The target is a Roadblock/LC7 domain-containing protein from Halobacterium. Its binding site spans a helical stretch, a strand and neighbouring loops, with a mix of aromatic, polar and charged side chains.

Target sequence: MASAALNSNEVQAYVYDHAQDGFRGLAVYDGDDLNVRYTRTDIEADVRERLNSVHDCIQSARRAAEDSDGDCWNPLCAGRASIQLWDDAALMHLRPDQSPSVERGILVELDPRVAASCADFVSSVEEIVVDES

Starting design, an 89-residue minibinder: SPDRFIREMEEFIEEYGNDEEKRERAEEAVREVRELMRELEEEGVSDEEFDRRMKRAADRMYNEFVRIFGRYNDEHFEVLNERWNRFQQ

The two are predicted to dock like this:
């Protein structure tokens, strides 16, 4: 298993380049440890609460998949990259690898109004997540 | 306080702004925030509007510094992040 460092600083800078004021927050997790690296100061409490809640859901889904047959296509824990849209937020979830054993990832909250430009953006961020040429 | 955070970012430039291009970009970001602060004070906006606008401006300045100095340098990023966390308290 090749465990590459997450390029969270580069992801943070790239997300800001793309989303500007629509960039609400970013957290990095390693198993049960969530490190909220950035929140927009005017909405800090709300963003921090949502990122923690999503992280809890991701960890619960991952444990459930490990306890069952392990071939679960759970969008919260199975893919390398995803974006989910709600009425008042967008959440991008990035993992360095889709391997079931990978416990690290990056959570990014965005203003939903940037969603229309997200497809190429998600692909670009995915390429940055892992520091390998 | 926005003024304290602005001064901390100016200090960051003095300590880490050795590259002329990066220094000029960072100084421009600081000037924009200080100009906004002056404009809001002259306009006489409410304390709530002042706080809201200055928090957003500080946020943009912080992200500019991360882009300029922190993208590829963990030491710079951690200094910036620590100052940002203090501002958000």
């Amino acid at each position: 298993m090749a465990s590459a460092a997450l390029n969270s600083n580069e992801v943070q800078a790239y997300v800001y380049d793309h989303a500007q004021d629509g960039f609400r927050g970013l957290a990095v997790y390693d198993g049960d440890d969530l490190n909220v690296r950035y929140t927009r100061t005017d909405i800090e409490a709300d963003v921090r609460e949502r990122l923690n809640s999503v992280h809890d859901c991701i960890q619960s889904a991952r444990r459930a998949a490990e306890d069952s047959d392990g071939d679960c296509w759970n969008p919260l824990c199975a893919g390398r990259a995803s974006i989910q849209l709600w009425d008042d937020a967008a959440l991008m979830h990035l993992r360095p690898d889709q391997s079931p054993s990978v416990e690290r990832g990056i959570l990014v909250e965005l203003d939903p109004r940037v969603a229309a430009s997200c497809a190429d953006f998600v692909s670009s961020v995915e390429e940055i997540v892992v520091d390998e040429s | 306080s926005p003024d304290r955070f602005i001064r901390e970012m100016e200090e960051f430039i003095e300590e880490y702004g050795n590259d002329e291009e990066k220094r000029e970009r960072a100084e421009e970001a600081v000037r924009e925030v200080r100009e906004l602060m002056r404009e809001l004070e002259e306009e006489g906006v409410s304390d709530e509007e002042f706080d809201r606008r200055m928090k957003r401006a500080a946020d943009r300045m912080y992200n500019e510094f991360v882009r300029i100095f922190g993208r590829y340098n963990d030491e710079h990023f951690e200094v910036l992040n620590e100052r940002w966390n203090r501002f958000q308290q």

The target's helix presents Asn9, Gln12, Tyr16 and Asp17, its strand presents Arg37 and Tyr38, and its loops add Asp21, Arg40 and Thr41. The binder meets them with its third and fourth helices and the loop between. Every structure and outcome here comes from computational prediction, with nothing measured in a lab. Each step mutates the best design so far and is compared with it.

The first step, Glu64Gln, scores about level with the starting design, which stays in place. On the binder's third helix, Glu64 leans against target Tyr16, whereas glutamine only grazes the ring. Neither the negative charge nor that contact seems to count for much.

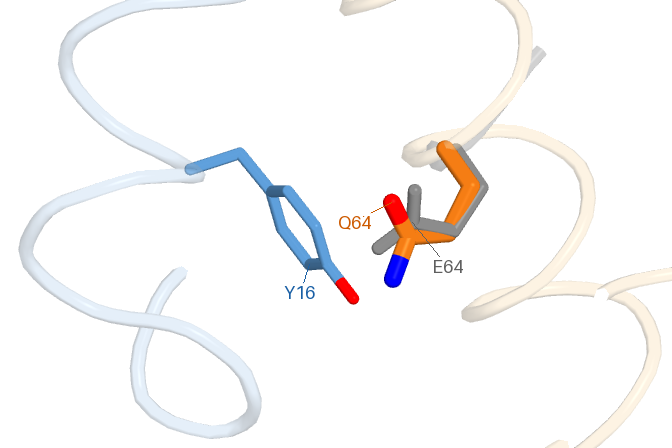
Glu64Gln beside target Tyr16, with the old side chain in gray, the new one in orange and target residues in blue. The close-ups each come from a single predicted structure, whose polar contacts are dashed; the text follows the consensus of the predictions, so the two can differ.

Arg56Tyr/Tyr62Lys is predicted to impair binding severely. Both sit on the third helix, where Arg56 forms a salt bridge with target Asp21 and lies against target Arg40 and Asp42, while Tyr62 rests on target Tyr38. The variant cannot be placed reliably on the target. It gives up a charge pair and an aromatic contact together, so either could be responsible.

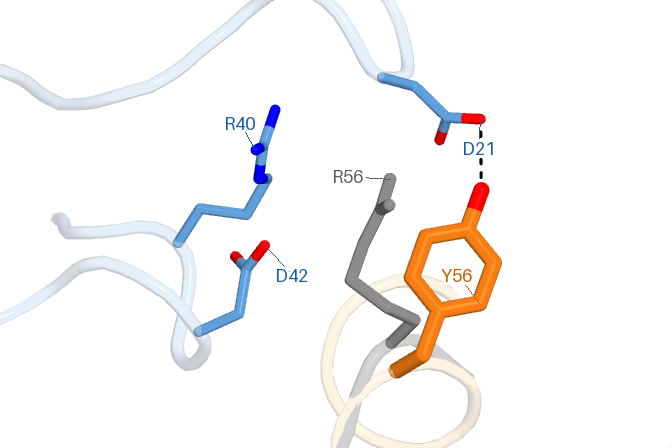
Arg56Tyr with target Asp21, Arg40 and Asp42.

Asp59Glu scores far below the starting design. Asp59, also on the third helix, hydrogen-bonds to target Tyr38 and the backbone of target Thr41, and sits against target Arg40. With glutamate, the binder's position becomes uncertain. The charge is unchanged, which suggests that one extra methylene pushes the carboxylate beyond a closely spaced set of partners.

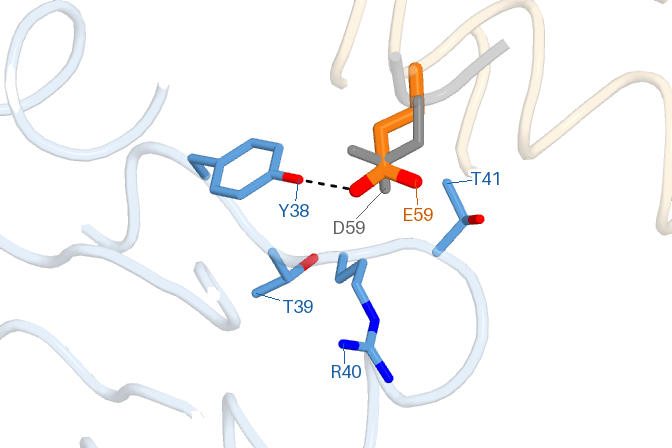
Asp59Glu among target Tyr38, Thr39, Arg40 and Thr41.

Asp59Ser is predicted to impair binding, though less drastically, and also yields no dependable pose. Serine is small enough to fit, but its single neutral hydroxyl probably cannot replace the carboxylate's hydrogen bonds. Both length and chemistry appear to matter here.

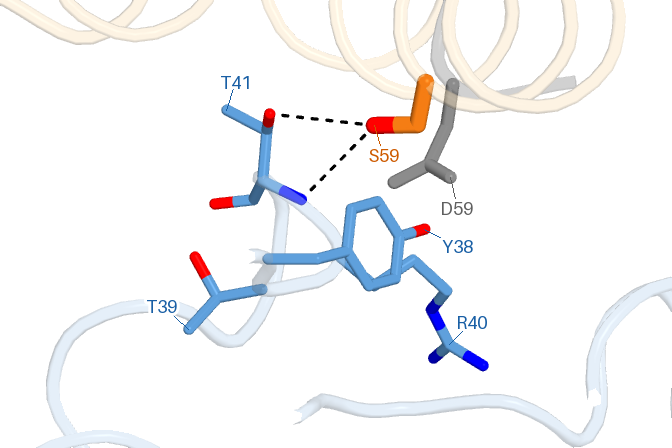
Asp59Ser next to target Tyr38, Arg40 and Thr41.

With Arg56His/Asn63Tyr, the design scores far below the start and its placement is unreliable. Histidine is shorter than arginine and mostly neutral, a poor substitute in the salt bridge to target Asp21. On the same helix, Asn63 touches target Tyr16 and Tyr38 and hydrogen-bonds to the latter, so a tyrosine might crowd those rings. The two effects cannot be separated.

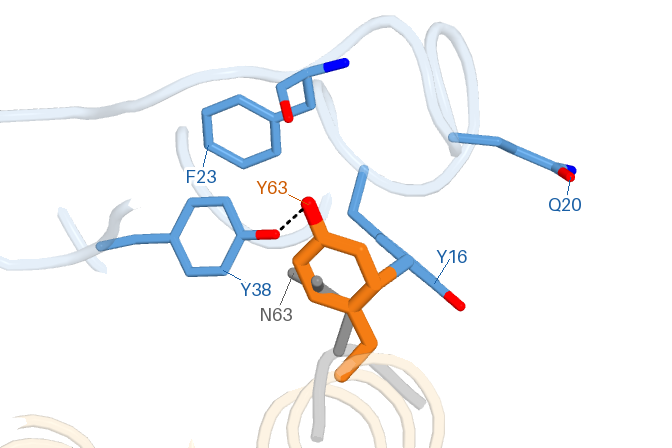
Asn63Tyr with target Tyr16, Gln20, Phe23 and Tyr38.

Tyr62Arg is predicted to impair binding sharply. A flat ring lying against target Tyr38 gives way to a flexible, charged chain, and no convincing complex emerges. The lost ring contact is a plausible cause, and a positive charge near target Arg37 may add to the cost.

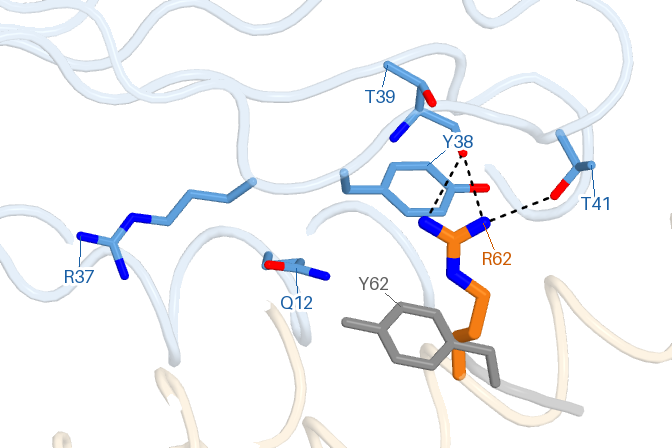
Tyr62Arg near target Gln12, Arg37 and Tyr38.

Phe77Tyr/Glu78Asn, on the fourth helix, scores above the starting design and is carried forward. Tyr77 keeps phenylalanine's contacts with target Asn9, Gln12 and Arg37, and gains a hydrogen bond to Gln12. Asn78 gives up glutamate's salt bridge to target Arg37 and hardly reaches that residue. A hydroxyl suits such polar surroundings, but neither mutation is tested alone, so the gain belongs to the pair.

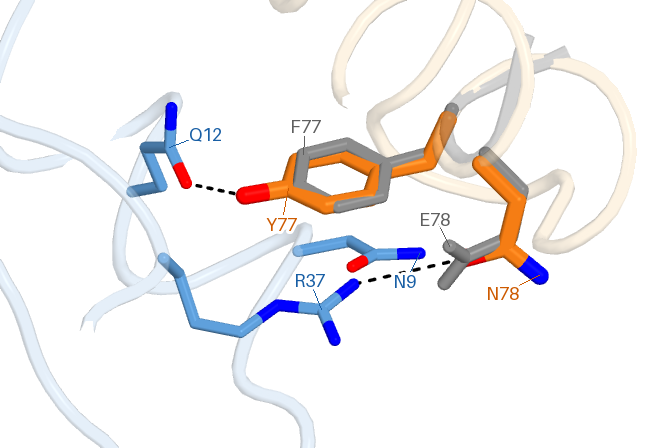
Phe77Tyr/Glu78Asn facing target Asn9, Gln12 and Arg37.

Asp59Lys/Glu64Phe scores far below the new best design and has no trustworthy pose. Lysine removes the carboxylate that bonds to target Tyr38 and Thr41 and brings a long, positive chain toward target Arg40. The earlier results at position 59 make it the likelier cause, although a phenylalanine replacing Glu64 beside target Tyr16 may contribute.

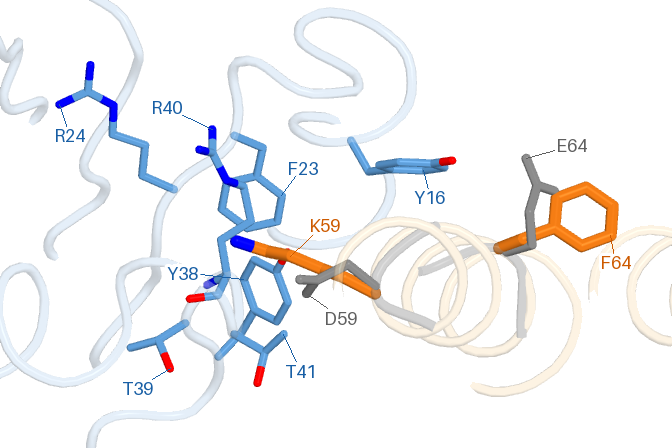
Asp59Lys/Glu64Phe laid onto the earlier design's pose, with target Tyr16, Tyr38, Arg40 and Thr41.

Lys55Arg leaves predicted binding essentially unchanged and is not adopted. Lys55, on the third helix, rests against target Thr41, which arginine merely brushes. Both are long and positive, and the closeness of this contact seems unimportant.

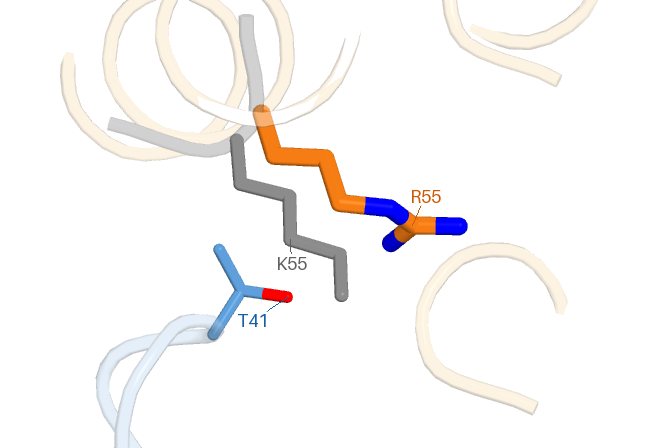
Lys55Arg beside target Thr41.

Tyr62Phe scores on a par with the best design so far, so tyrosine stays. Phenylalanine lies against target Tyr38 just as tyrosine does. Set beside the arginine result, this suggests that the ring does the work and the hydroxyl is optional.

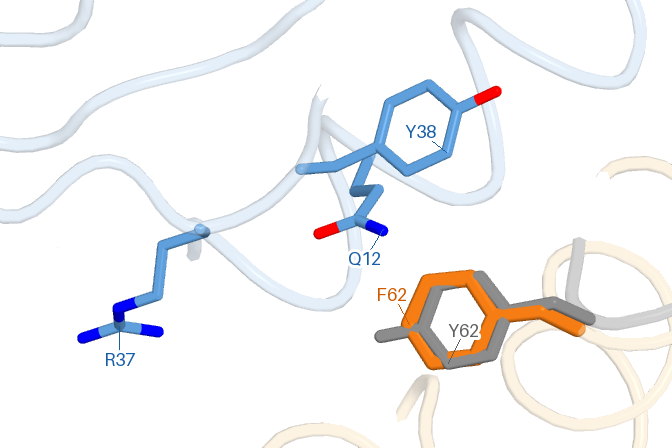
Tyr62Phe with target Gln12, Arg37 and Tyr38.

Lys55Leu is predicted to impair binding. Leucine still touches target Thr41, so the local contact does not explain the result. Elsewhere, binder Arg60 loses its salt bridge to target Asp21. Since arginine is tolerated at 55, a long, positive side chain there may help indirectly to hold the interface in position.

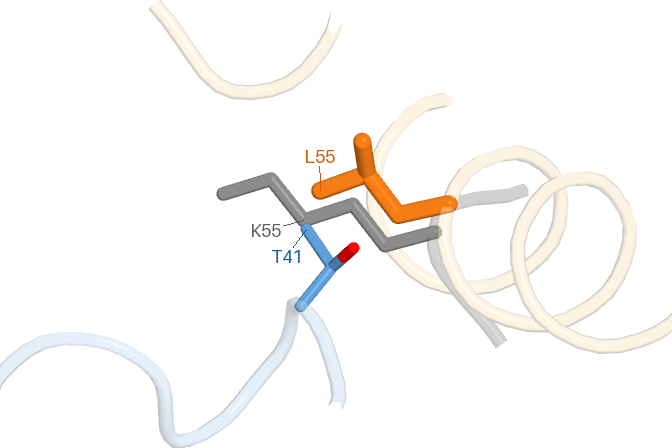
Lys55Leu against target Thr41.

Asp59Glu/Tyr62Trp scores far below the best design so far, with no clear placement on the target. Glutamate again lengthens the side chain that bonds to target Tyr38 and Thr41, while tryptophan enlarges the ring next to Tyr38. Asp59Glu was already very costly alone, so this says little about tryptophan.

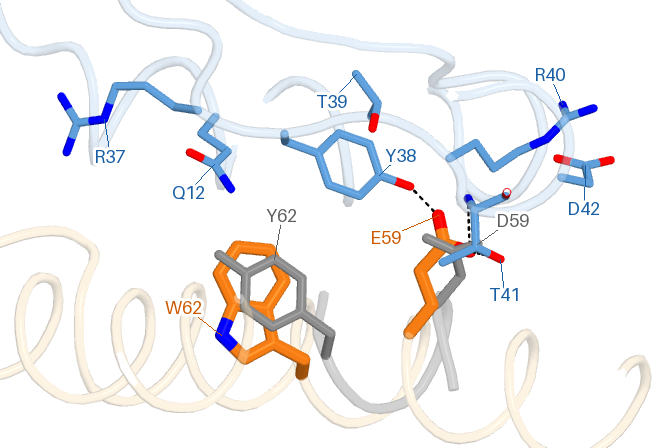
Asp59Glu/Tyr62Trp around target Arg37, Tyr38, Arg40 and Thr41.

Arg56His/Arg71Phe is predicted to impair binding heavily. His56 makes a hydrogen bond to target Asp21 where arginine made a salt bridge. In the binder's loop, Phe71 keeps the contacts with target Glu10 and Ala13 but cannot pair with target Asp17 as Arg71 did. Binder Arg60 also loses its bridge to Asp21, and binder Arg67 no longer nestles against Asp17. Weaker charge pairing at both target aspartates is a likely explanation, though each mutation's share is unknown.

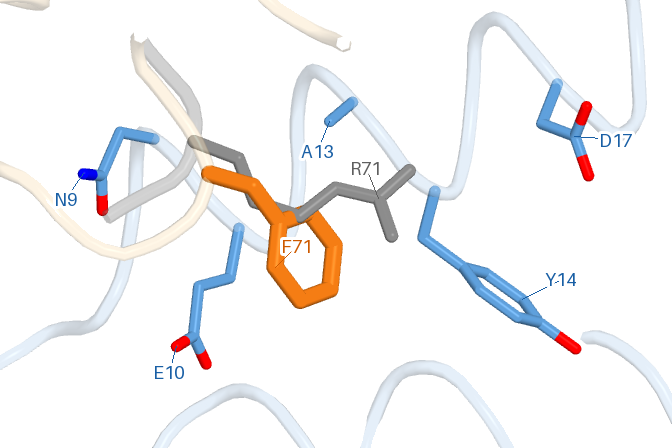
Arg71Phe with target Glu10, Ala13 and Asp17.

Tyr62Thr/Tyr77Gln scores well below the best design so far, a large drop that leaves the pose uncertain. Two rings disappear at once, one from target Tyr38 and one from target Asn9, Gln12 and Arg37. Threonine and glutamine can form hydrogen bonds, but neither offers a broad, flat face, and either loss could matter.

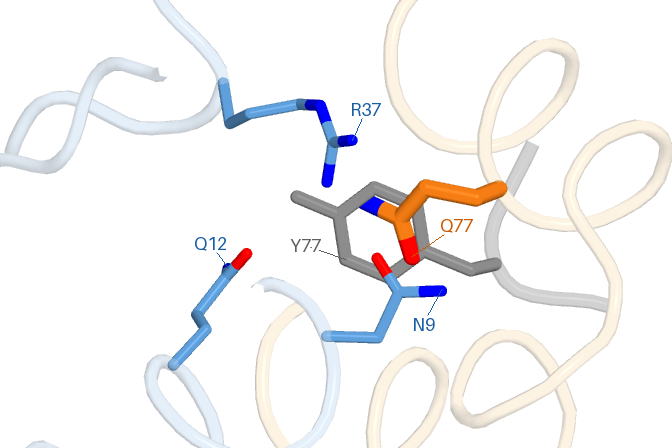
Tyr77Gln near target Asn9, Gln12 and Arg37.

Asn63Leu is predicted to improve binding and is kept. Leucine forfeits asparagine's hydrogen bond to target Tyr38, but stays against target Tyr16 and Tyr38 and also reaches target Phe23. Binder Arg67 loses some contact with target Asp17. The two side chains have similar shapes, so the likely gain is chemical: a cluster of aromatic rings makes a better home for a hydrocarbon than for an amide.

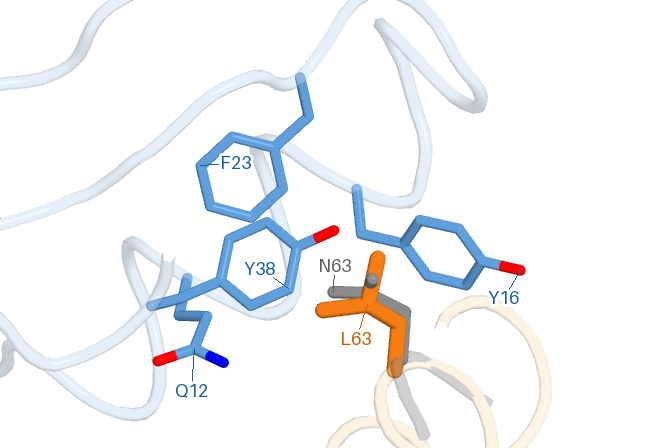
Asn63Leu among target Gln12, Tyr16, Phe23 and Tyr38.

Leu63Phe scores far below the leucine design, and the binder can no longer be positioned with confidence. Phenylalanine is hydrophobic too, but its rigid ring is probably too large for the space that leucine fills between target Tyr16, Phe23 and Tyr38.

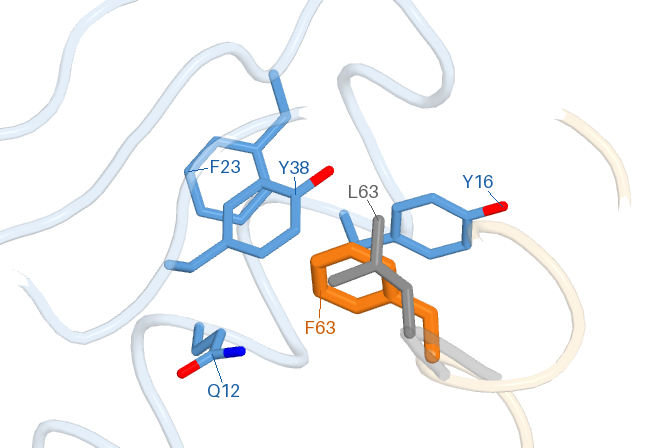
Leu63Phe with target Tyr16, Phe23 and Tyr38.

Leu63Ile is predicted to impair binding greatly, again without a reliable pose. Isoleucine has the same atoms as leucine but branches nearer the backbone, while leucine and asparagine both branch one carbon farther out. The target's three rings seem to select for shape as well as hydrophobicity.

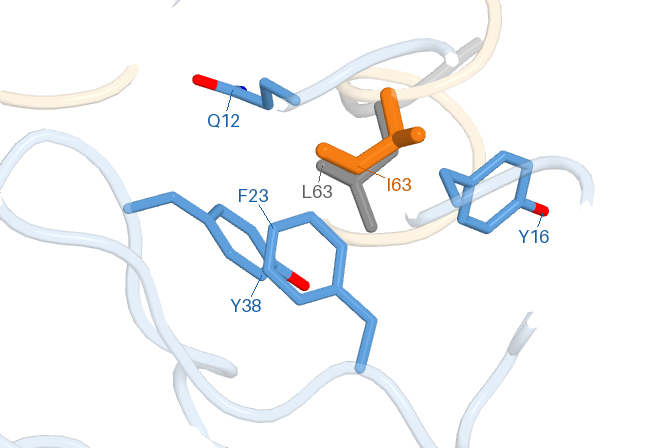
Leu63Ile facing target Tyr16, Phe23 and Tyr38.

Asn81Phe scores above the best design so far and takes its place. On the fourth helix, Asn81 hydrogen-bonds to the backbone of target Arg37, whereas phenylalanine lies against that residue, whose long side chain can be a good partner for a ring. Other contacts shift too: binder Leu63 reaches target Gln12, binder Arg67 settles back against target Asp17, and binder Gln88 gains a hydrogen bond to target Thr41. Binder Asp59 loses its bond to target Tyr38, so that bond appears dispensable here. The gain may reflect this wider adjustment as well as the ring itself.

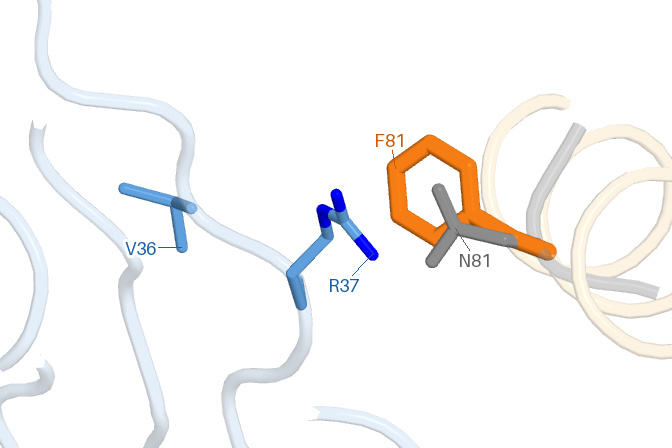
Asn81Phe beside target Val36 and Arg37.

Glu64Tyr makes no real difference to predicted binding and is not kept. By now Glu64 only skims target Tyr16, and tyrosine makes fuller contact. Binder Tyr62 gains hydrogen bonds to target Gln12 and the backbone of target Arg37, while binder Asp59 sits close to the like charge of target Asp42. These changes may offset one another, and more contact does not necessarily mean a better design.

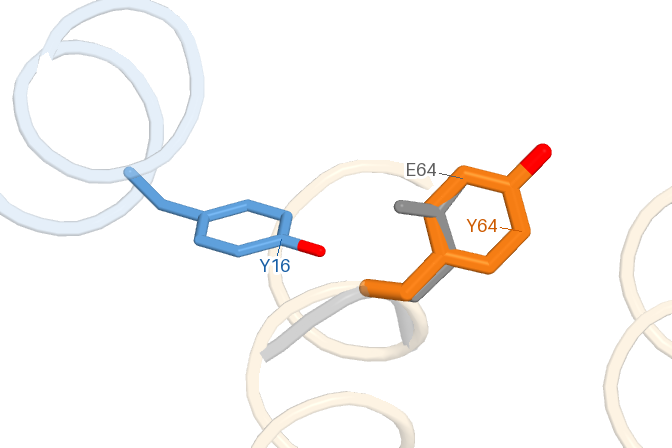
Glu64Tyr next to target Tyr16.

The best design overall carries Asn63Leu/Phe77Tyr/Glu78Asn/Asn81Phe. It scores far above the start, and its interface is predicted with confidence.

Final design: SPDRFIREMEEFIEEYGNDEEKRERAEEAVREVRELMRELEEEGVSDEEFDRRMKRAADRMYLEFVRIFGRYNDEHYNVLFERWNRFQQ

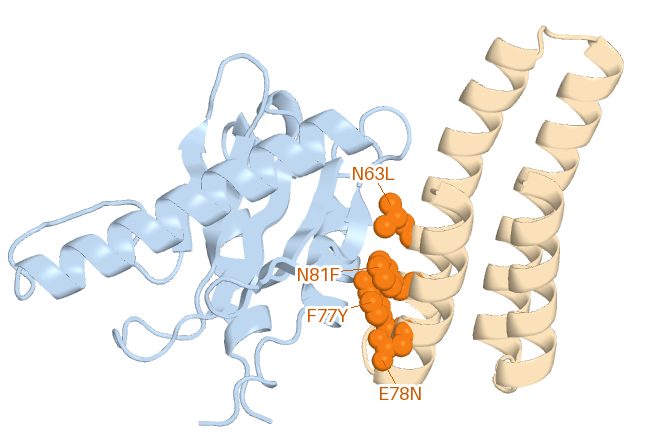
The whole final complex, with the target in pale blue, the binder in pale orange and the side chains that differ from the start as orange spheres.

For this target, the predictions favor a closely fitted hydrophobic centre. Binder position 63 does best with leucine against target Tyr16, Phe23 and Tyr38. Tyrosine or phenylalanine at 62 covers target Tyr38, and phenylalanine at 81 lies against target Arg37. Tyrosine at 77, introduced together with asparagine at 78, adds a hydrogen bond to target Gln12.

Around that centre, they favor aspartate at 59, next to target Arg40 and Thr41, and lysine or arginine at 55. Binder Arg56 and Arg60 pair with target Asp21, and binder Arg67 and Arg71 with target Asp17. These arginines look worth keeping, though none was mutated alone. Binder Asp74, Trp84 and Gln88 also make contacts but remain untested, while position 64 accepts glutamate, glutamine or tyrosine about equally.

The predictions argue against lengthening Asp59 or trimming it to serine, against leucine at 55 or arginine at 62, and against phenylalanine or isoleucine at 63. They favor trading a hydrogen bond for nonpolar contact at 63 and 81, provided the new side chain fits the space.